The binding site on this bacterial DUF6972 domain-containing protein posed a mixed chemical problem. It was rich in arginine, yet it also held acidic residues, small nonpolar patches and loops with exposed backbone. A binder had to accommodate long, charged side chains while fitting closely enough to form hydrogen bonds with the main chain.

Target sequence: MSGISRQITLDYRHVAKHLQDTPQMQRLLNRGIAAHVFKDEATMNRVAQAIIENGEFTGIIREYERYGMFFDEPVGYRISPDGSRIPLYYGEIKVNAHDQYHVIPRTRPSEE

Starting nanobody (VHH) sequence: EVQLVESGGGLVQAGGSLRLSCVASGISIRYKQLAWYRQPPGNERDWVATIYDDWTWYADSVKGRFTVSRDNAKNTLYLQMNSLEPEDTATYYCWDVDNDIWGQGTLVTVSS

Folding the sequences together gives this model.
Amino acid sequence: MSGISRQITLDYRHVAKHLQDTPQMQRLLNRGIAAHVFKDEATMNRVAQAIIENGEFTGIIREYERYGMFFDEPVGYRISPDGSRIPLYYGEIKVNAHDQYHVIPRTRPSEE
Amino acid sequence: EVQLVESGGGLVQAGGSLRLSCVASGISIRYKQLAWYRQPPGNERDWVATIYDDWTWYADSVKGRFTVSRDNAKNTLYLQMNSLEPEDTATYYCWDVDNDIWGQGTLVTVSS
């Protein structure tokens, strides 16, 4: 069975740092930390919905359930502090103990 | 329990070198975004260097003098510090960015 069969709600606290050109993204880069950002909010929403419907459970890491899937085209970028970026083809939803989720573009499923 | 433990700090003369270690337990450092920060006496923590997968980034003040690396077999992050200056005096911390876990710090004192 793929997808997420229970009701989950978006955790808005994590949205801005995963969107391009936000103050939250820039704060990460200024701290020397690469940012994982979607192309835009529409892409973030589309990826999250696709994972909710068809994503594969990949495990529990530090009490967060992880679900994800690969996409045929880039959904986002990993942007380094020097401004370079690489395309990201994997989307991952993390679900906390309160059934709140956020979605992150990644290279591959998270590992412990 | 997840822990990061720094070591290798000490007193060194200007122009000297030190190698700091950060040993991780309870998590794998493989593929993780890990960073070194430092806190000079009486100041806030400043970013020093980041390693993510095979990519590294450095603060301008340490470029060419410091090198961050990891040894996955030993689950250890390193900071090689060369050509040390009195301004490098600080407590140095390692940080697992993805898990938001900090070490306890190791003091480096650079004398003139």

Nothing was tested at the bench, so all structures and all effects on binding are a model's predictions. Residues are numbered sequentially along each chain, not by an antibody scheme. A script chose the edits, all in the binder, and each mutant was made from and compared with the best design up to that point, called the working design.

## Mutant 1: G26R and D53N

The binder's Gly26, in CDR1, grazed the target's Glu112, while Asp53 in CDR2 formed salt bridges with the target's Arg78 and Arg108. With G26R and D53N, the nanobody ranked far lower, and the model could not place it confidently. Removing a negative charge and adding a positive one probably suited this basic surface poorly, though neither edit was tested alone.

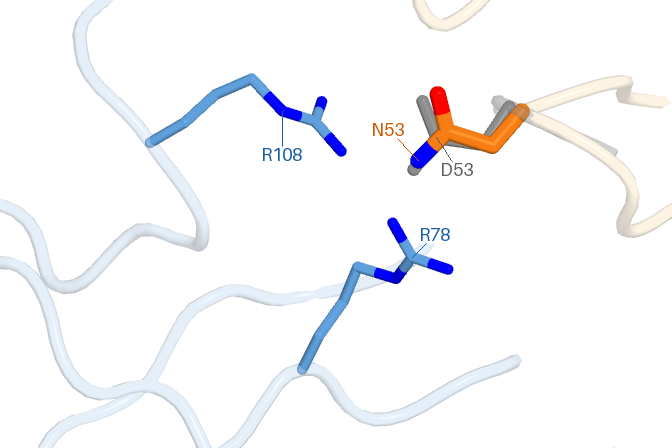
D53N is laid onto the earlier pose near the target's Arg78 and Arg108, with the old side chain gray, the new one orange and target residues blue. Throughout, dashed lines are the polar contacts of just the one model drawn; only those that persist from model to model count as bonds in the text.

## Mutant 2: Q33E and W57Y

Q33E altered a CDR1 glutamine that touched the target's Ile33 and Ala34 and hydrogen-bonded to the Ala34 backbone. W57Y replaced a CDR2 tryptophan lying against the target's Ala34, Ser80, Pro81 and Asp82. The mutant was predicted to bind far worse and had no reliable pose. Glutamate lacks the amide's hydrogen-bond donor and tyrosine covers less surface, so either could have been responsible.

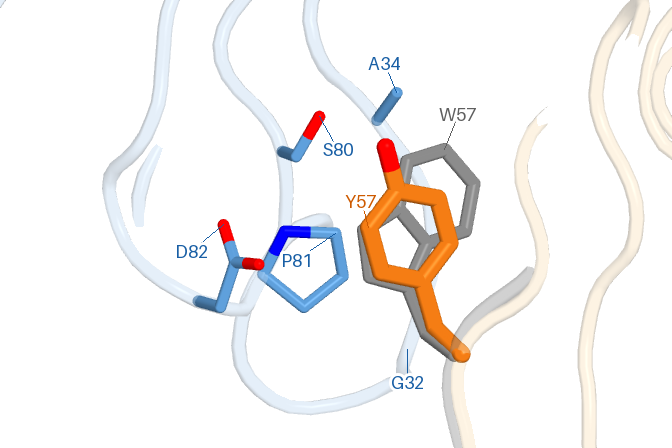
W57Y is overlaid on the earlier pose beside the target's Ala34, Ser80, Pro81 and Asp82.

## Mutant 3: Q33Y

Q33Y alone put an aromatic ring in place of the glutamine bonded to the target's Ala34 backbone. It ranked far worse, with no dependable binding geometry. A rigid phenol probably could not reproduce that bond in the space available.

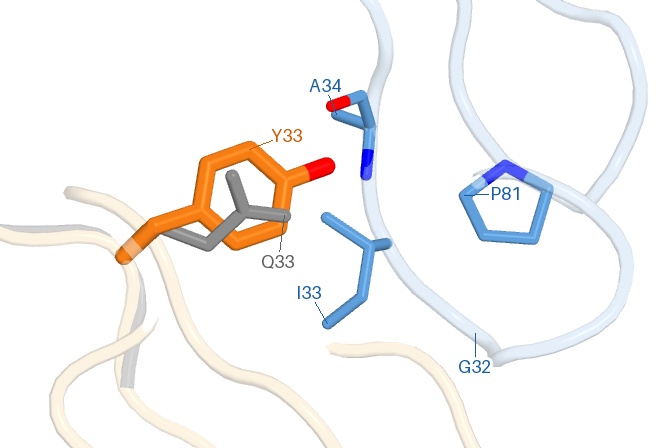
Q33Y is set onto the earlier pose near the target's Gly32, Ile33, Ala34 and Pro81.

## Mutant 4: Y52H

Y52H changed a CDR2 tyrosine that rested against the target's Ala34, His36 and Arg78 and hydrogen-bonded to His36. By the model, the mutant was much less likely to bind, and its placement was uncertain. Histidine can form hydrogen bonds, but its polar atoms may have been wrongly positioned for His36.

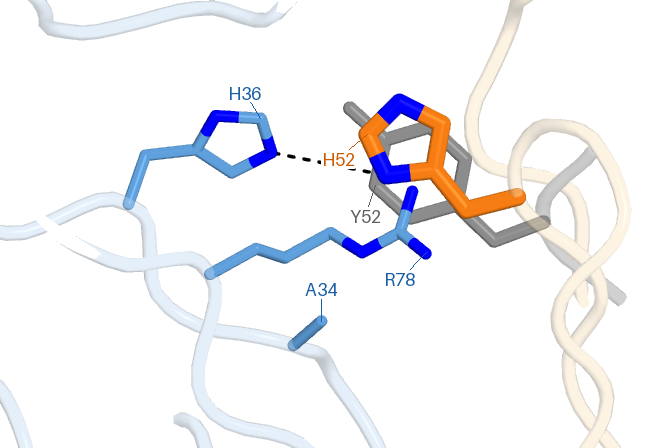
Y52H is shown with the target's Ala34, His36 and Arg78.

## Mutant 5: Y52I and I101R

Y52I removed the same tyrosine, while I101R replaced a CDR3 isoleucine in marginal contact with the target's Arg62. The pair ranked far lower, and no trustworthy complex emerged. An isoleucine side chain cannot hydrogen-bond to His36, and the new arginine may have been repelled by Arg62.

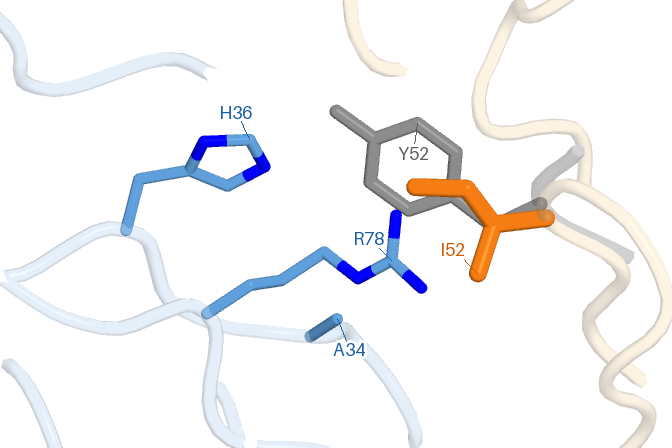
Y52I appears alongside the target's Ala34, His36 and Arg78.

## Mutant 6: Q33L

Q33L exchanged the glutamine beside the target's Ile33 and Ala34 for a nonpolar residue of similar size. Binding was predicted to be far weaker, and the pose was unresolved. Since leucine added little bulk, the missing backbone hydrogen bond was the likelier cause.

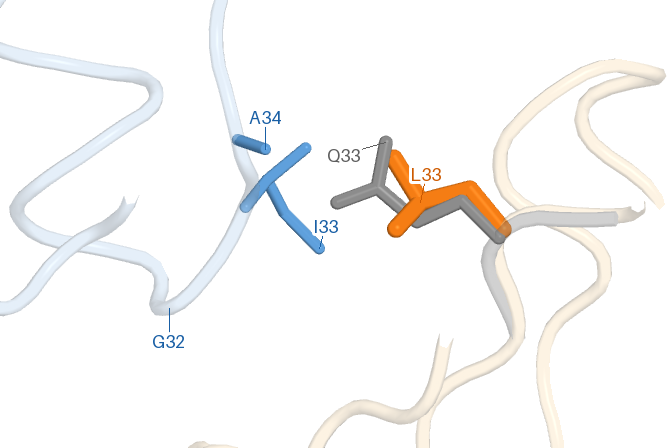
Q33L is superposed on the earlier pose by the target's Gly32, Ile33 and Ala34.

## Mutant 7: Y31N and D53E

Y31N removed a CDR1 ring that lay against the target's Glu111, and D53E lengthened the acid paired with the target's Arg78 and Arg108. This mutant ranked much worse and could not be positioned with confidence. Keeping the charge was not enough, perhaps because the carboxylate moved or because the tyrosine's packing was lost.

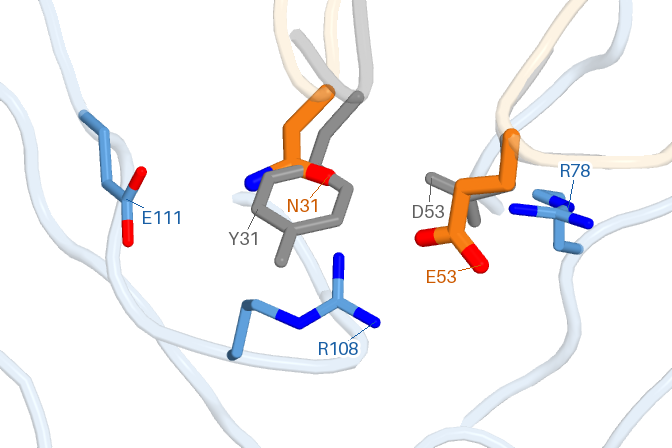
D53E and Y31N are laid onto the earlier pose with the target's Arg78, Arg108 and Glu111.

## Mutant 8: Y31D and T50I

Y31D replaced the tyrosine next to the target's Glu111, and T50I replaced a CDR2 threonine hydrogen-bonded to the target's Gly32 backbone. The model judged binding far less likely and found no convincing pose. Aspartate may have repelled Glu111, while isoleucine lacked the hydroxyl for that bond.

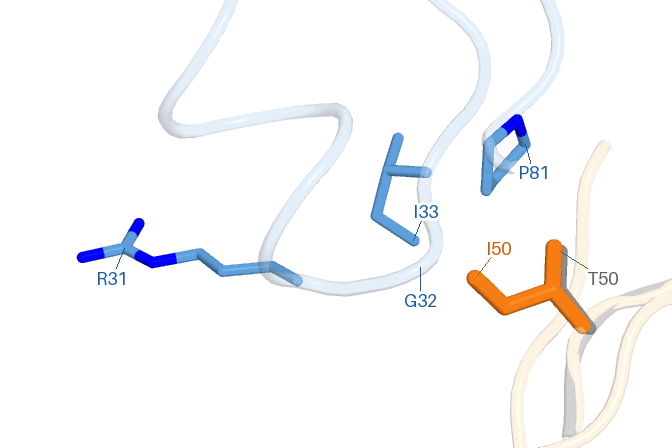
T50I is overlaid on the earlier pose near the target's Arg31, Gly32, Ile33 and Pro81.

## Mutant 9: W55A

W55A cut back a CDR2 tryptophan that leaned on the target's Arg78. The mutant was predicted to bind better and became the working design. Ala55 made no lasting contact with the target, so the contacts did not explain the gain. The large ring may have constrained Arg78 or its own loop.

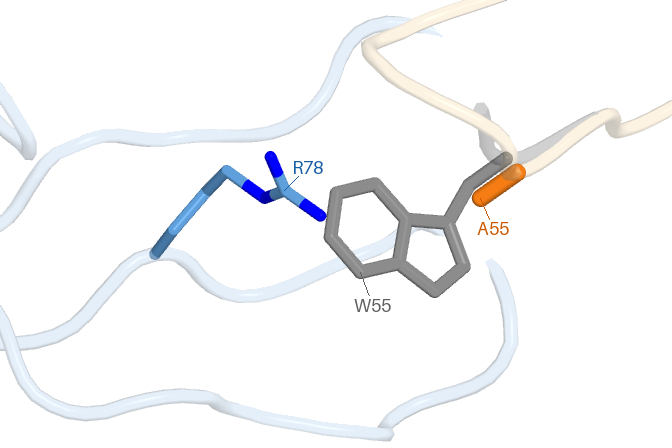
W55A is shown beside the target's Arg78.

## Mutant 10: D53Q

D53Q neutralized the aspartate that bridged the target's Arg78 and Arg108. It ranked far below the working design. Gln53 found no stable partner and the nanobody shifted, with its Thr50 and Trp57 reaching the target's Arg31 while its framework Tyr37 lost a hydrogen bond to that residue's backbone. At this stage, the salt bridges apparently helped hold CDR2 in place.

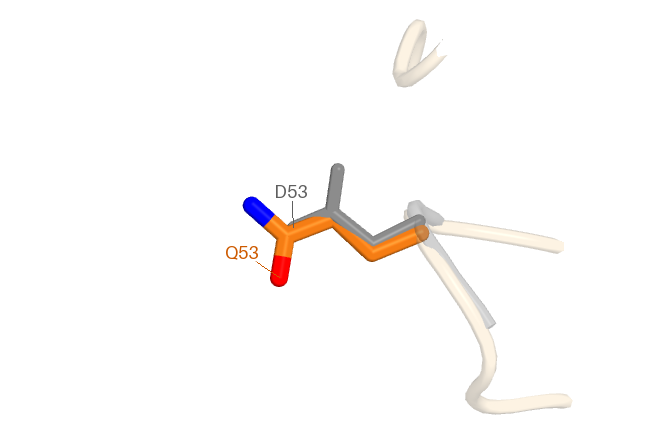
D53Q is shown with the old binder laid onto the new pose, with no target residue near enough to draw.

## Mutant 11: W57M and W95V

W57M removed the ring spanning the target's Ala34 and Ser80 to Asp82, and W95V shrank a CDR3 residue resting on the target's Ile33. The mutant was predicted to bind far more weakly, without a credible pose. Both replacements were hydrophobic, which suggested that at least one position also needed a broad, flat side chain.

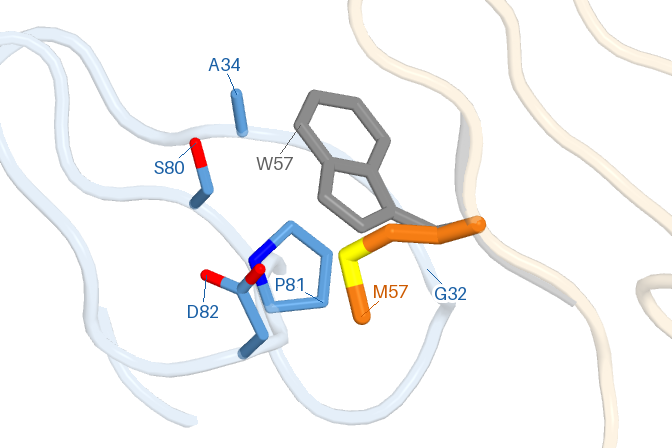
W57M is set onto the earlier pose beside the target's Ala34, Ser80, Pro81 and Asp82.

## Mutant 12: Q33W and D53Y

Q33W and D53Y put aromatic rings in place of the glutamine bonded to the target's Ala34 and the aspartate paired with its Arg78 and Arg108. The combination ranked far worse, and its docking was uncertain. Either loss of polar contacts could have sufficed, as both positions had already proved sensitive to single edits.

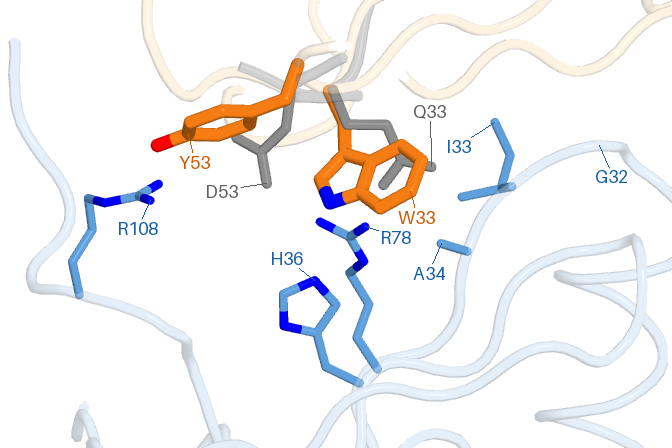
Q33W and D53Y are superposed on the earlier pose near the target's Ile33, Ala34, Arg78 and Arg108.

## Mutant 13: Y52D and N99D

Y52D replaced the tyrosine touching the target's Ala34, His36 and Arg78. N99D changed a CDR3 asparagine that contacted the target's Arg62, partly through a backbone hydrogen bond. The mutant ranked higher, and both edits were carried forward.

Asp52 kept the hydrogen bond to His36 and the contact with Arg78, and added a backbone hydrogen bond to that arginine. Asp99 retained the Arg62 bond and reached the target's Ile61. The binder's Ser28 and Arg30 engaged the target's Glu111, while Asp53 lost its salt bridges. Extra negative charge plausibly suited the basic site, although the gain could not be assigned to either edit.

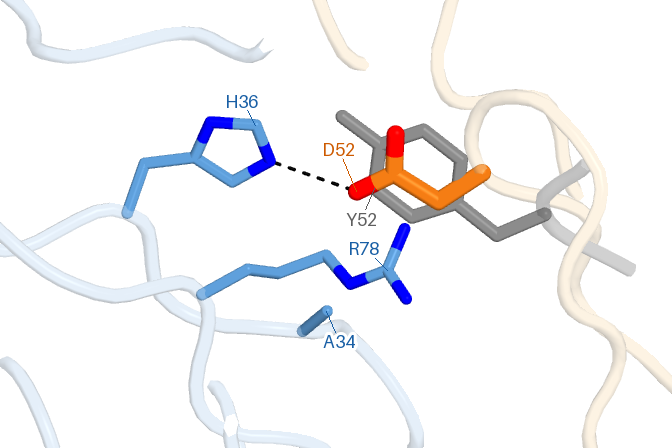
Y52D is shown with the target's Ala34, His36 and Arg78.

## Mutant 14: I27F and D53W

I27F enlarged a CDR1 residue touching the target's Ile61, and D53W replaced an aspartate that now hydrogen-bonded to the target's Thr107. The pair was predicted to bind more tightly and became the working design.

Phe27 stayed against Ile61, and Trp53 settled against Thr107. Ser28 lost its hydrogen bond, but the binder's Val2, Tyr31 and Lys32 gained contacts with the target's Arg62, Arg106 and Ser110, respectively. Either ring may have improved packing. Position 53 had probably become free to change once it no longer supplied the salt bridges.

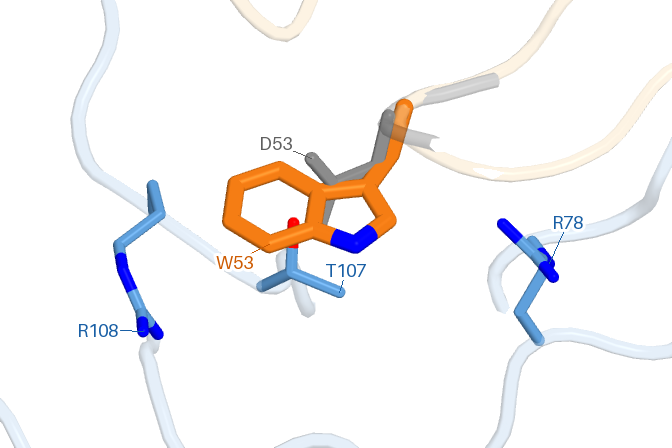
D53W appears with the target's Arg78, Thr107 and Arg108.

## Mutant 15: D54G and D99N

D54G removed a CDR2 acid paired with the target's Arg78. D99N reverted an aspartate that touched the target's Ile61, bonded to Arg62 and by now formed a salt bridge with Arg66. Predicted binding was far worse. Gly54 held no contact, Asn99 only brushed the target's Arg106 and Ser110, and Phe27 left Ile61. Losing charge pairing in both loops was the likely cause, though their shares were unknown.

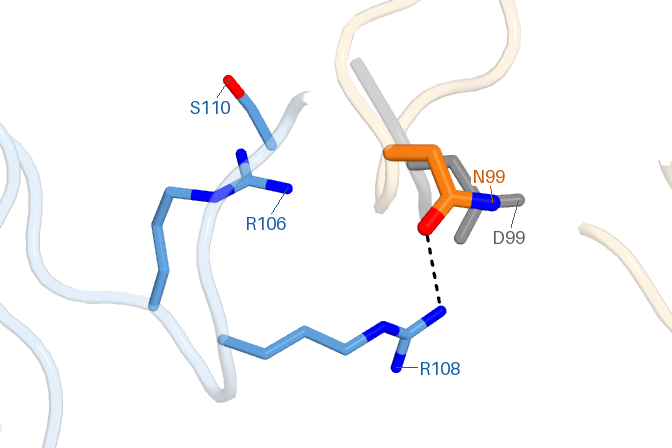
D99N is shown near the target's Arg106, Arg108 and Ser110, with the old binder laid onto the new pose.

## Mutant 16: W57Y

W57Y, now on its own, replaced the tryptophan covering the target's Ala34, Arg78, Ser80 and Pro81. It ranked much lower. Tyr57 lay against the target's Gly32 instead, and the binder's Asp52 lost a salt bridge it had acquired with Arg78. The larger indole seemed both to fill this patch and to support the neighboring charge pair.

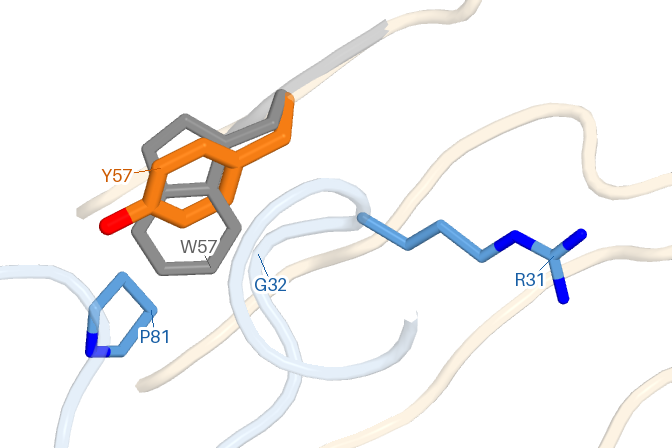
W57Y is shown by the target's Arg31, Gly32 and Pro81, with the old binder placed on the new pose.

## Mutant 17: R30I

R30I changed a CDR1 arginine that by then only skimmed the target's Glu111. The mutant ranked about the same, and the working design was retained. Ile30 made no persistent contact and the binder's Ser28 lost touch with Glu111, suggesting that these peripheral contacts contributed little.

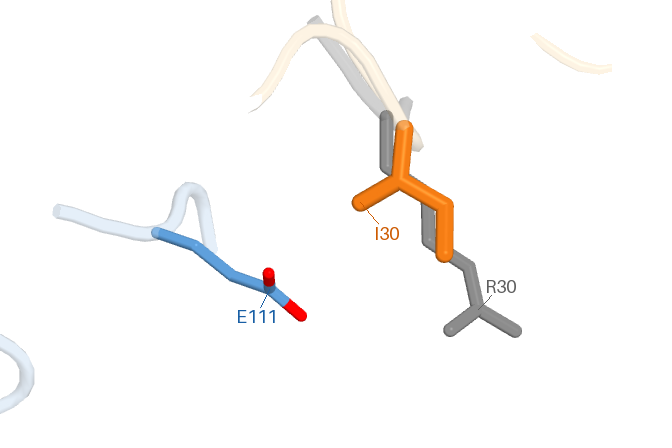
R30I is shown near the target's Glu111.

## Mutant 18: Y31H and W57T

Y31H altered a tyrosine that lay against the target's Arg108 and Glu111 and shared a backbone hydrogen bond with Arg106. W57T removed the indole over the target's Ala34, Arg78, Ser80 and Pro81. The mutant was much less likely to bind, according to the model. The pose moved, His31 had no steady partner, and Thr57 met the target's Arg31 and Gly32. Losing Trp57 could have been enough, so the cost of Y31H remained unclear.

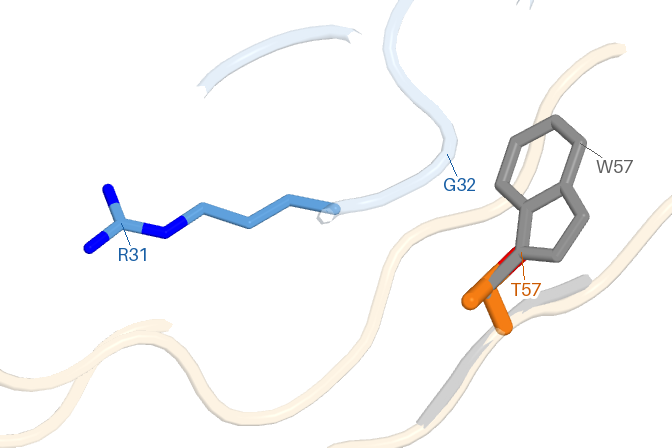
W57T is shown beside the target's Arg31 and Gly32, with the old binder laid onto the new pose.

## The resulting design

Mutant 14 was the best overall, carrying I27F, Y52D, D53W, W55A and N99D. It ranked far above the starting nanobody, and its interface was predicted with confidence.

Final sequence: EVQLVESGGGLVQAGGSLRLSCVASGFSIRYKQLAWYRQPPGNERDWVATIDWDATWYADSVKGRFTVSRDNAKNTLYLQMNSLEPEDTATYYCWDVDDDIWGQGTLVTVSS

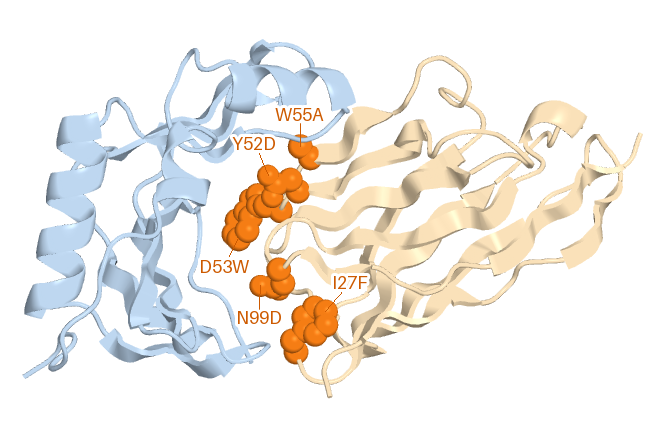
The final complex is shown with the target pale blue, the binder pale orange and side chains that differ from the start as orange spheres.

## What the predictions favored

The predictions favored a close fit to the target's Arg31 to Ala34 segment. The binder's Gln33, Tyr37 and Thr50 hydrogen-bonded to its backbone, while Trp47, Trp95 and Val97 supplied packing. Glutamine at 33 and tryptophan at 57, the latter reaching across to the target's Pro81, had the clearest support from single edits.

Around this core, the model preferred acids facing the target's arginines: Asp52 and Asp54 at Arg78, Asp98 at Arg106 and Asp99 at Arg66. Position 52 also appeared to need a well-placed hydrogen-bonding group for His36. Aromatic residues at 27, 31 and 53 covered the target's Ile61, Arg108 and Thr107, respectively, although their individual contributions were not isolated. Alanine was preferred to tryptophan at 55, and position 30 tolerated change.

The changes to avoid, by these predictions, were replacing Gln33, shrinking Trp57 and removing an acid while it was still paired with a target arginine.